A phenylalanine on one of the target's helices sits amid a greasy patch of valine, isoleucine and leucine, with charged loops along its edges. The target is a response regulator transcription factor from Alteromonadaceae, possibly just one domain of it, and the binder was a nanobody.

Target: MRILLVDDDPTIIEVFEMHIQHYYKDCFICSATNGIEALEMCRDNTFDLVLTDGKMPKMDGVELSKELKEINYSGVIILLTGYHEMNDGSNLEEFGIAKVLLKPVKLEDVRACIDLVRDKLSSNRQN

Starting nanobody: EVQLVESGGGVVQPGGSLRLSCVASRIILADRWIAWYRQTPGNQRDWLATILDDGSIYYADSVKGRFTVSRDNAKNTVYLQMNSLRPEDTALYYCRDLWFDYWGQGTLVTVSS

Computed backbone of the complex, before any changes:
Amino acid sequence: MRILLVDDDPTIIEVFEMHIQHYYKDCFICSATNGIEALEMCRDNTFDLVLTDGKMPKMDGVELSKELKEINYSGVIILLTGYHEMNDGSNLEEFGIAKVLLKPVKLEDVRACIDLVRDKLSSNRQN
Amino acid sequence: EVQLVESGGGVVQPGGSLRLSCVASRIILADRWIAWYRQTPGNQRDWLATILDDGSIYYADSVKGRFTVSRDNAKNTVYLQMNSLRPEDTALYYCRDLWFDYWGQGTLVTVSS
């Protein structure tokens, strides 16, 4: 399973990488510090899961998700947000966002998202 | 108003130990990602360790095995236990709430003969 972490805070990236690799030893993890970098990586690579912060310089997480939807990107997009960025969720499908996790983010919710995507990948391979 | 306050800094000889505290007001630390950083003059803040919402703890390689983080939910406090201190550990130490970017004002640790 291939995961892209998108956040402009290097501490958050490093801690996510350490935690995910501890629980999911078969995951391949890349990181990007803004939406433009993340979009370029998604064009060159197939990620099964994109965990993106909502607020970032250059291109934010919602803009990234819209761009990925425009190219029919196959990866699941999950947005990490404070209460104001996607507070009602009414535009999630339009923006290509599968789920929103509200800050402060809980690790059990992150693991649940990873597990859901892993189960989807396993079902697709068997079919 | 949210405040994080570090304490427990001081002067200690090489090989000594100190325990730093990070106490919060108006937020509950139990479910938060709380990190420790340190800063020397003229340098950026260096990440040291983070305790996550589920109690998982991650350390920078430079302090692994010497520093230990813990949390006391009853006191709304996160601790940094520093053992086997070295002169290069001399710095201003900060705690931070990672998701909301709350910082303390720092506590000074000096390791010298």

Residues are numbered sequentially along each chain, without an antibody numbering scheme. All structures and binding outcomes here are computer predictions, and none was measured. Each candidate made one or two swaps in the incumbent, the best design up to that point, and was compared with it.

## Candidate 1: D53Y + Y58W

In the nanobody's CDR2, Asp53 lay against the target's Lys106 and Leu107 and hydrogen-bonded to the Leu107 backbone. Nearby, Tyr58 covered the target's Met18 and His19, with a hydrogen bond to the histidine. Computed binding went down sharply.

Tyr53 kept the backbone bond and added one to the target's Glu108, but Trp58 made none to His19. The salt bridge from the nanobody's Asp54 to Arg111 also went. Either bulky ring could have been responsible.

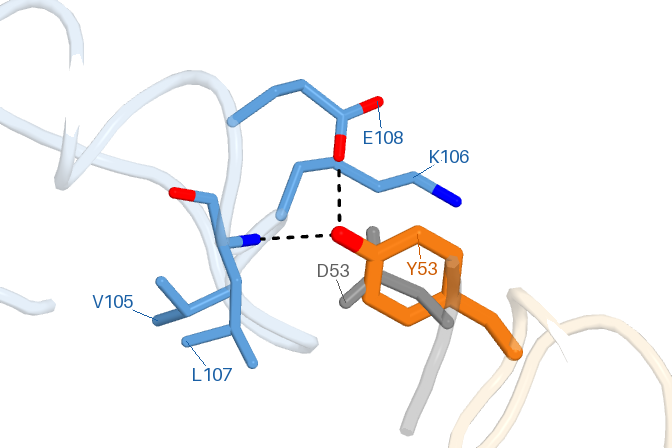
D53Y beside Lys106, Leu107 and Glu108, with the old side chain gray, the new one orange and target residues blue. Only one of the repeated predictions is pictured each time, with dashes for its possible hydrogen bonds; some don't hold up in repeat predictions, and the text doesn't count them.

## Candidate 2: D31Y + L52I

Asp31 in CDR1 formed a salt bridge with the target's Lys106, while Leu52 in CDR2 touched Val15, His19 and Leu107. The pair scored below the incumbent.

Tyr31 only grazed Pro104, and Ile52 held on to Leu107 alone. Lost charge pairing and reduced packing were both plausible causes.

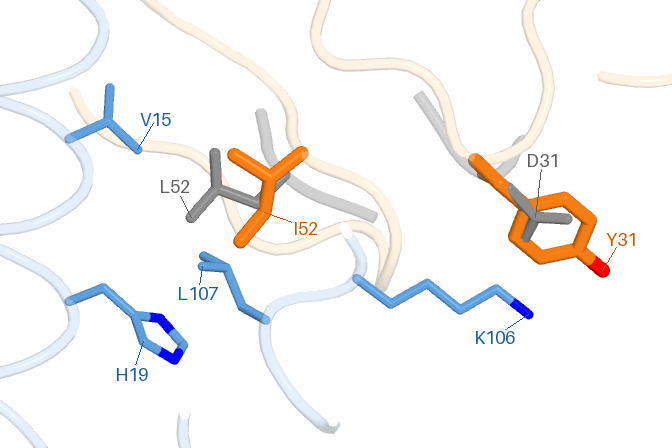
D31Y and L52I with the target's Val15, His19, Lys106 and Leu107.

## Candidate 3: W33L + W99F

Trp33 in CDR1 rested on the target's Val15, Phe16 and Leu107 and hydrogen-bonded to the Val105 backbone. Trp99 in CDR3 nestled among Ile12, Phe16, Leu80 and the loop from Lys103 to Val105. Predicted affinity was far lower.

The nanobody could no longer be placed reliably. Shrinking both tryptophans probably left too much of the hydrophobic patch uncovered, though their shares could not be separated.

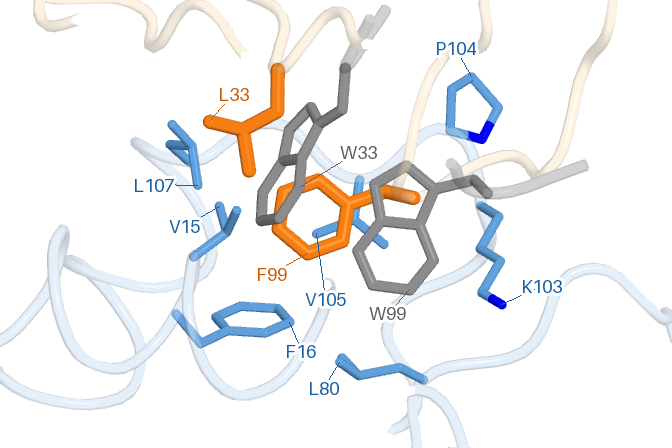
W33L and W99F around the target's Val15, Phe16, Leu80 and Val105.

## Candidate 4: L52F

This swap put an aromatic ring where Leu52 met the target's Val15, His19 and Leu107. It was expected to hurt binding.

Phe52 kept Val15 and Leu107 but missed His19, and the neighbouring Asp53 stopped leaning on Leu107. The ring may have been an awkward fit.

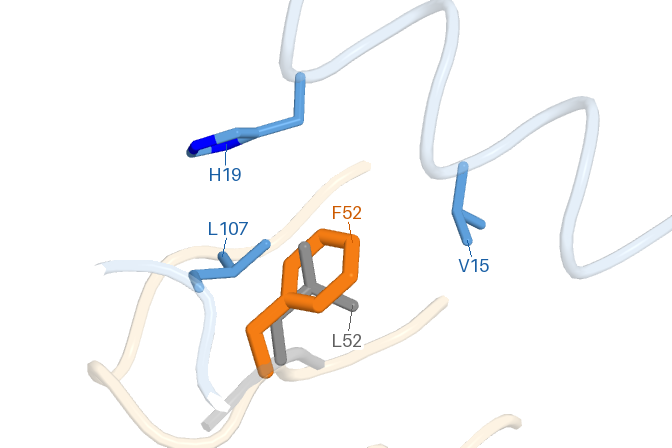
L52F among the target's Val15, His19 and Leu107.

## Candidate 5: D54N

Asp54 in CDR2 touched the target's Leu107 and paired with Arg111. With the neutral amide in its place, computed binding went down.

Asn54 merely brushed Glu108, and the nanobody's Leu52 slipped off Val15 and His19. Removing the charge seemed to loosen the loop, despite a new salt bridge between Asp53 and the target's Lys106.

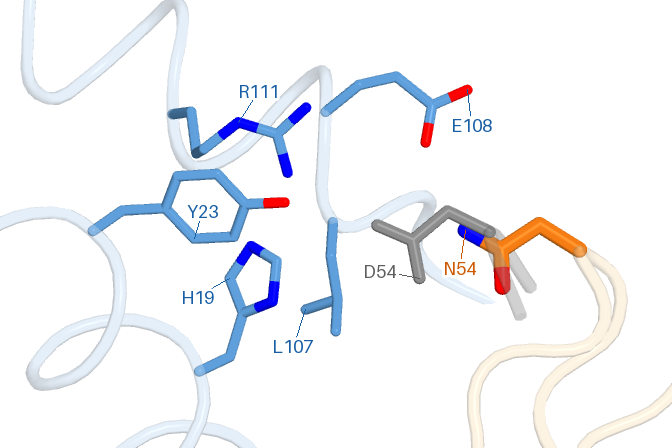
D54N near the target's Leu107, Glu108 and Arg111.

## Candidate 6: Y58K

Lysine replaced the tyrosine that spanned the target's Met18 and His19. Predicted affinity was lower.

Lys58 reached only Met18, and Leu52 lost touch with His19 too. A flexible chain was probably a poor substitute for a flat ring bearing a hydroxyl.

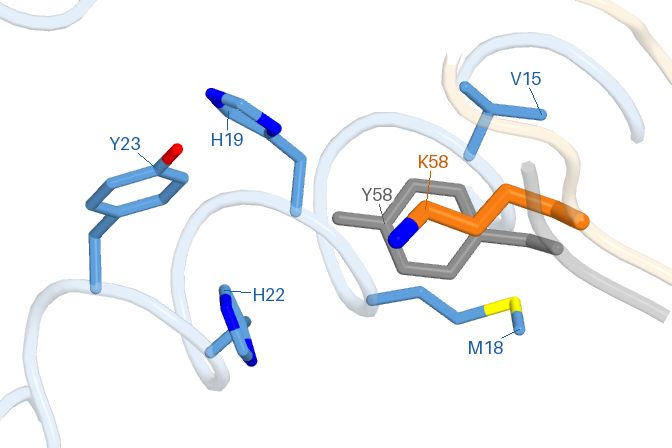
Y58K alongside the target's Met18 and His19.

## Candidate 7: D31W + R96H

Both old residues made salt bridges, Asp31 to the target's Lys106 and Arg96, in CDR3, to Asp9. The candidate scored far below the incumbent.

No dependable binding arrangement emerged. Histidine is shorter than arginine and mostly neutral, and tryptophan has no charge, so both bridges were presumably forfeited. Neither swap could be singled out.

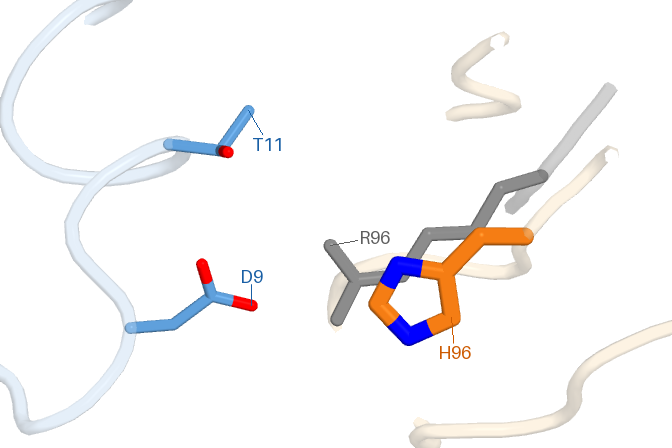
R96H next to the target's Asp9 and Thr11.

## Candidate 8: Y59L

Tyr59 in CDR2 made only glancing contact with the target's Met18. Computed binding fell when it became leucine.

Leu59 was just as peripheral, but Asp53 lost its hydrogen bond to the target's Leu107 backbone and Leu52 left His19. The tyrosine may have helped hold CDR2 in shape.

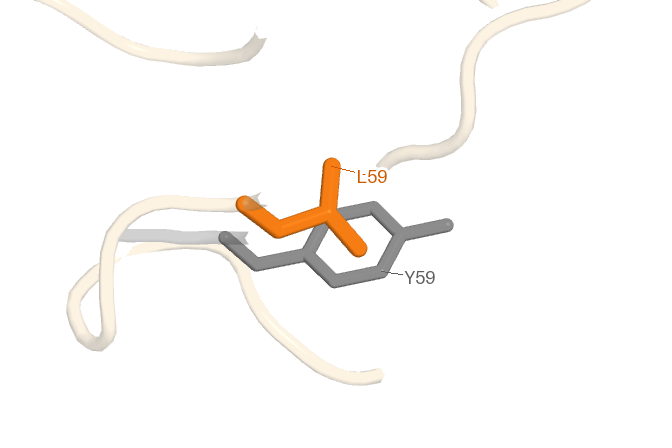
Y59L, with no target residue close enough to be drawn.

## Candidate 9: Y58H

Here a smaller, polar ring replaced Tyr58 over the target's Met18 and His19. The swap was expected to hurt binding badly.

His58 touched both residues but made no hydrogen bond to His19, like tryptophan and lysine before it. That suggested the bond mattered, although the contacts did not explain why histidine fared worse than lysine.

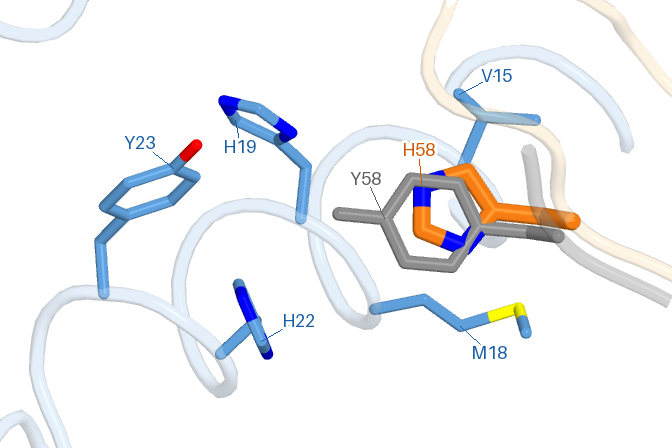
Y58H facing the target's Met18 and His19.

## Candidate 10: S56T

Ser56 in CDR2 sat at the rim, just skimming the target's His19 and Tyr23. Threonine scored below it.

Thr56 made no consistent target contact, and Leu52 lost His19. The extra methyl group may have nudged the loop.

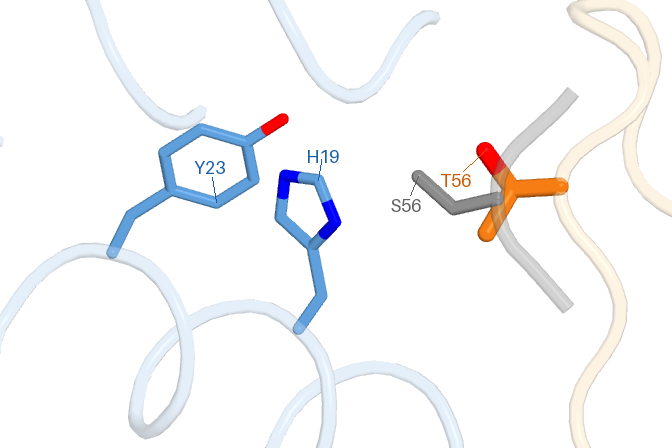
S56T near the target's His19 and Tyr23.

## Candidate 11: L98F

Leu98 in CDR3 fitted against Thr11 and Ile12 on the target's helix. With phenylalanine there, computed binding dropped steeply.

The complex had no trustworthy geometry, leaving no contacts to read. A larger, rigid ring was probably too much for this spot.

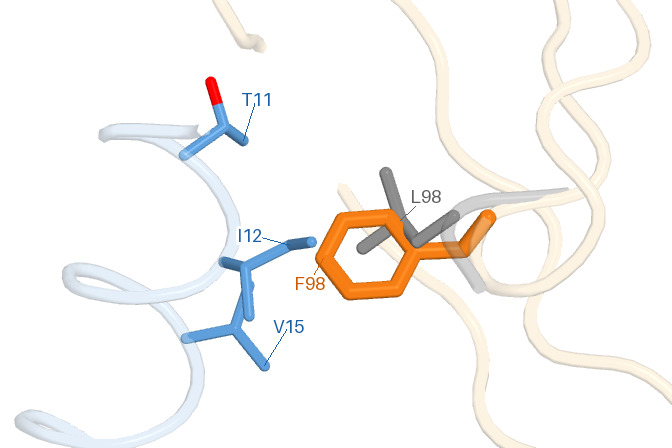
L98F by the target's Thr11, Ile12 and Val15.

## Candidate 12: L52D

A negative charge replaced Leu52 between the target's Val15, His19 and Leu107. Predicted affinity was lower.

Asp52 retained only Leu107. A carboxylate beside hydrophobic side chains gives up water for little return, which likely counted against it.

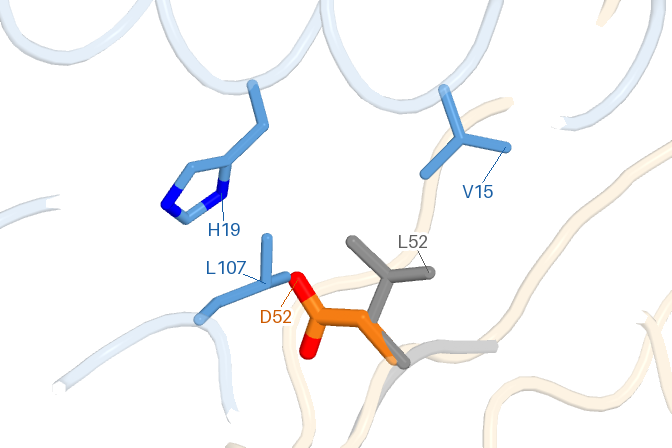
L52D with the target's Val15, His19 and Leu107.

## Candidate 13: W99D

Trp99, which reached across the target from Ile12 and Phe16 to Leu80 and the Lys103 loop, became aspartate. The candidate scored below the incumbent.

Asp99 touched Pro104 and hydrogen-bonded to the Val105 backbone, but abandoned the rest of the pocket, probably the source of the loss. The drop was milder than with W33L + W99F, hinting that Trp33 mattered in its own right.

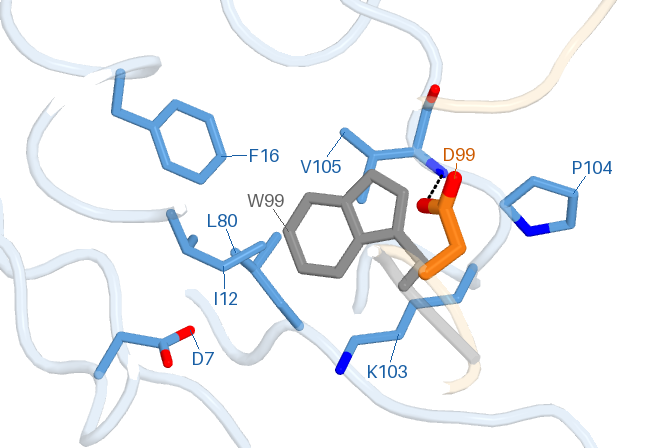
W99D amid the target's Ile12, Phe16, Leu80, Pro104 and Val105.

## Candidate 14: S56V

Valine took the place of Ser56, on the fringe of the target's His19 and Tyr23. This was expected to hurt binding.

As with threonine, the new residue found no lasting contact and Leu52 came away from His19. Since threonine had kept a hydroxyl, the shared branching near the backbone looked the likelier problem.

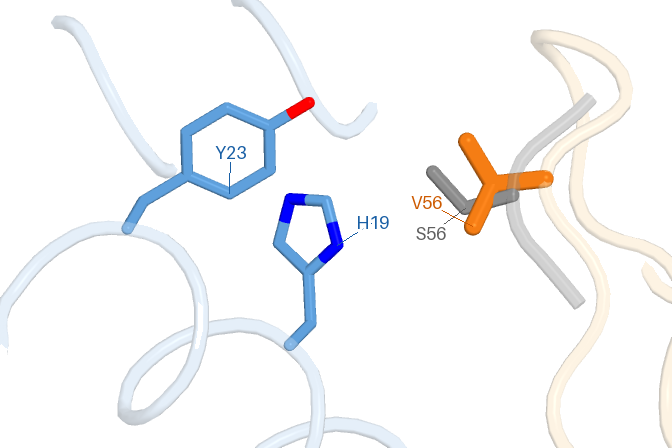
S56V close to the target's His19 and Tyr23.

## Candidate 15: R32N

Arg32 in CDR1 made only faint contact with the target's Pro104. With asparagine, computed binding went up, and this candidate became the incumbent.

Asn32 settled against Pro104, although Trp33 lost its hydrogen bond to the Val105 backbone. A shorter side chain may have fitted better, and shedding a positive charge near the target's Lys103 and Lys106 may have eased repulsion.

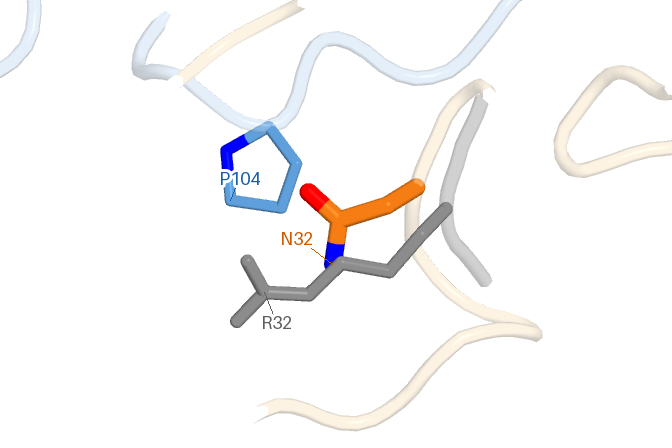
R32N beside the target's Pro104.

## Candidate 16: T50V

On the design carrying R32N, this swap altered Thr50, a CDR2 residue resting on the target's Val15. Predicted affinity was higher, and T50V was carried forward too.

Val50 touched the same partner. Valine has nearly threonine's shape, with a methyl in place of the hydroxyl, so the gain probably came from a better hydrophobic match.

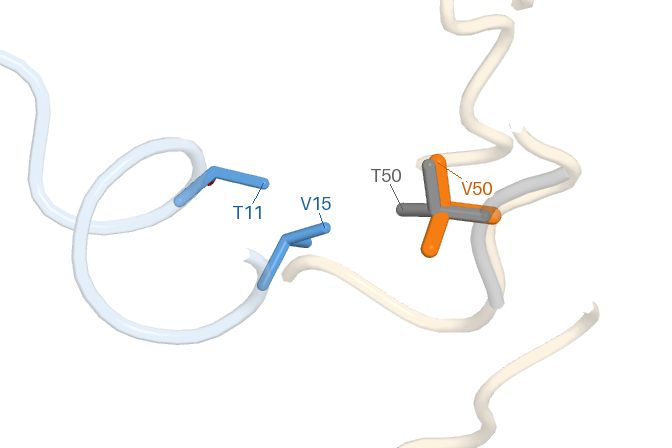
T50V near the target's Thr11 and Val15.

## Candidate 17: Y58F

This swap removed just the hydroxyl from Tyr58, the partner of the target's Met18 and His19. It scored far below the incumbent.

Phe58 stayed on Met18 but lost His19 altogether. This was the cleanest evidence that the hydroxyl's hydrogen bond, missing from every replacement tried here, helped anchor the nanobody.

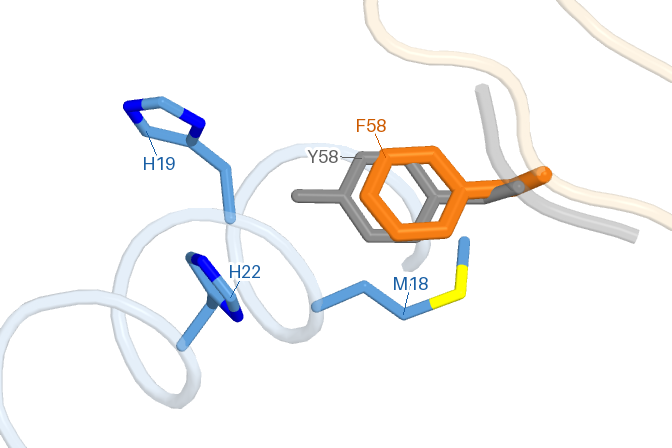
Y58F with the target's Met18, His19 and His22.

## Candidate 18: L52V

Leu52, still against the target's Val15, His19 and Leu107, was shortened to valine. Computed binding was essentially unchanged, and the incumbent stayed.

Val52 touched only Leu107 and Asp54 lost its bridge to Arg111, while Tyr58 picked up Val15. Similar shifts had accompanied the drop with D31Y + L52I, so these contacts alone were a poor guide to the outcome.

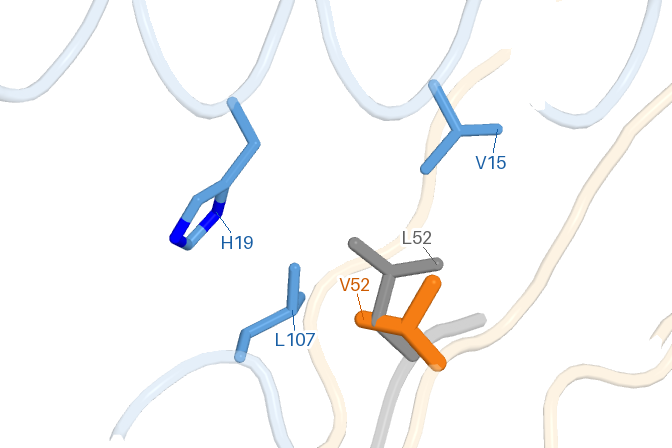
L52V among the target's Val15, His19 and Leu107.

## Candidate 19: L52V + D53I

The same shortening of Leu52 was paired with a swap at Asp53, which lay along the target's Lys106 and Leu107 and bonded to the latter's backbone. The pair scored above the incumbent and replaced it.

Val52 again touched only Leu107, while Ile53 lay against Pro104 and Lys106. Trp33 gained packing with Val105 and recovered its backbone bond there, although Asp31 lost its salt bridge and Asn32 left Pro104. Because L52V alone had been neutral, the gain pointed to D53I, at least alongside Val52. Isoleucine likely suited the proline ring and the lysine's hydrocarbon stem.

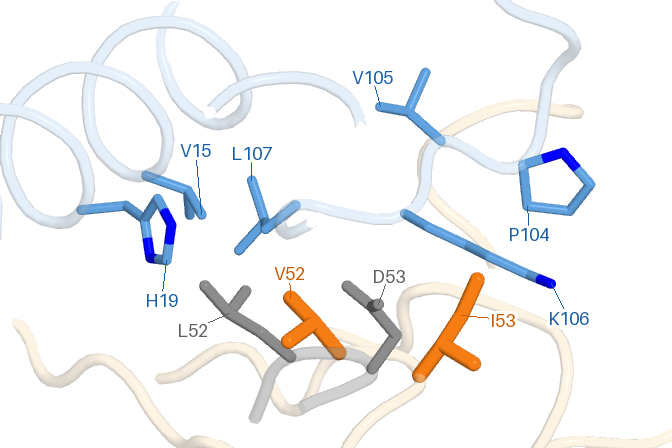
L52V and D53I with the target's Val15, Pro104, Lys106 and Leu107.

## What the target wants

The best design overall carried R32N + T50V + L52V + D53I, and its predicted affinity was far higher than the start's, with a confidently modelled interface.

Final nanobody: EVQLVESGGGVVQPGGSLRLSCVASRIILADNWIAWYRQTPGNQRDWLAVIVIDGSIYYADSVKGRFTVSRDNAKNTVYLQMNSLRPEDTALYYCRDLWFDYWGQGTLVTVSS

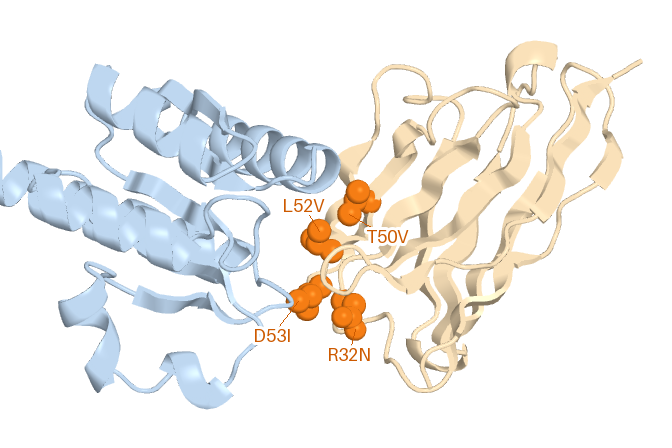
The final complex, with the target pale blue, the nanobody pale orange and side chains that differ from the start as orange spheres.

The predictions favored a hydrophobic centre, with the nanobody's Trp33 and Trp99 around the target's Phe16 and Leu98 against Thr11 and Ile12. Compact aliphatic residues suited CDR2: Val50 on Val15, Val52 on Leu107 and Ile53 along Pro104 and Lys106. The nanobody's Tyr37 and Trp47, by Thr11, and Phe100, by Lys103 and Pro104, completed the surface but were never varied.

Among polar contacts, the predictions most clearly favored tyrosine at nanobody position 58, hydrogen-bonded to the target's His19. Arg96 kept its pairing with Asp9 but was never tested alone, whereas the salt bridges from Asp31 and Asp54 were absent from the best design. Asparagine was preferred to arginine at position 32.

On the nanobody, the predictions argued against phenylalanine at 52 or 98, aspartate at 52 or 99, and shrinking both central tryptophans together. They also disfavored asparagine at 54, branched residues at 56, leucine at 59 and every tested replacement for Tyr58.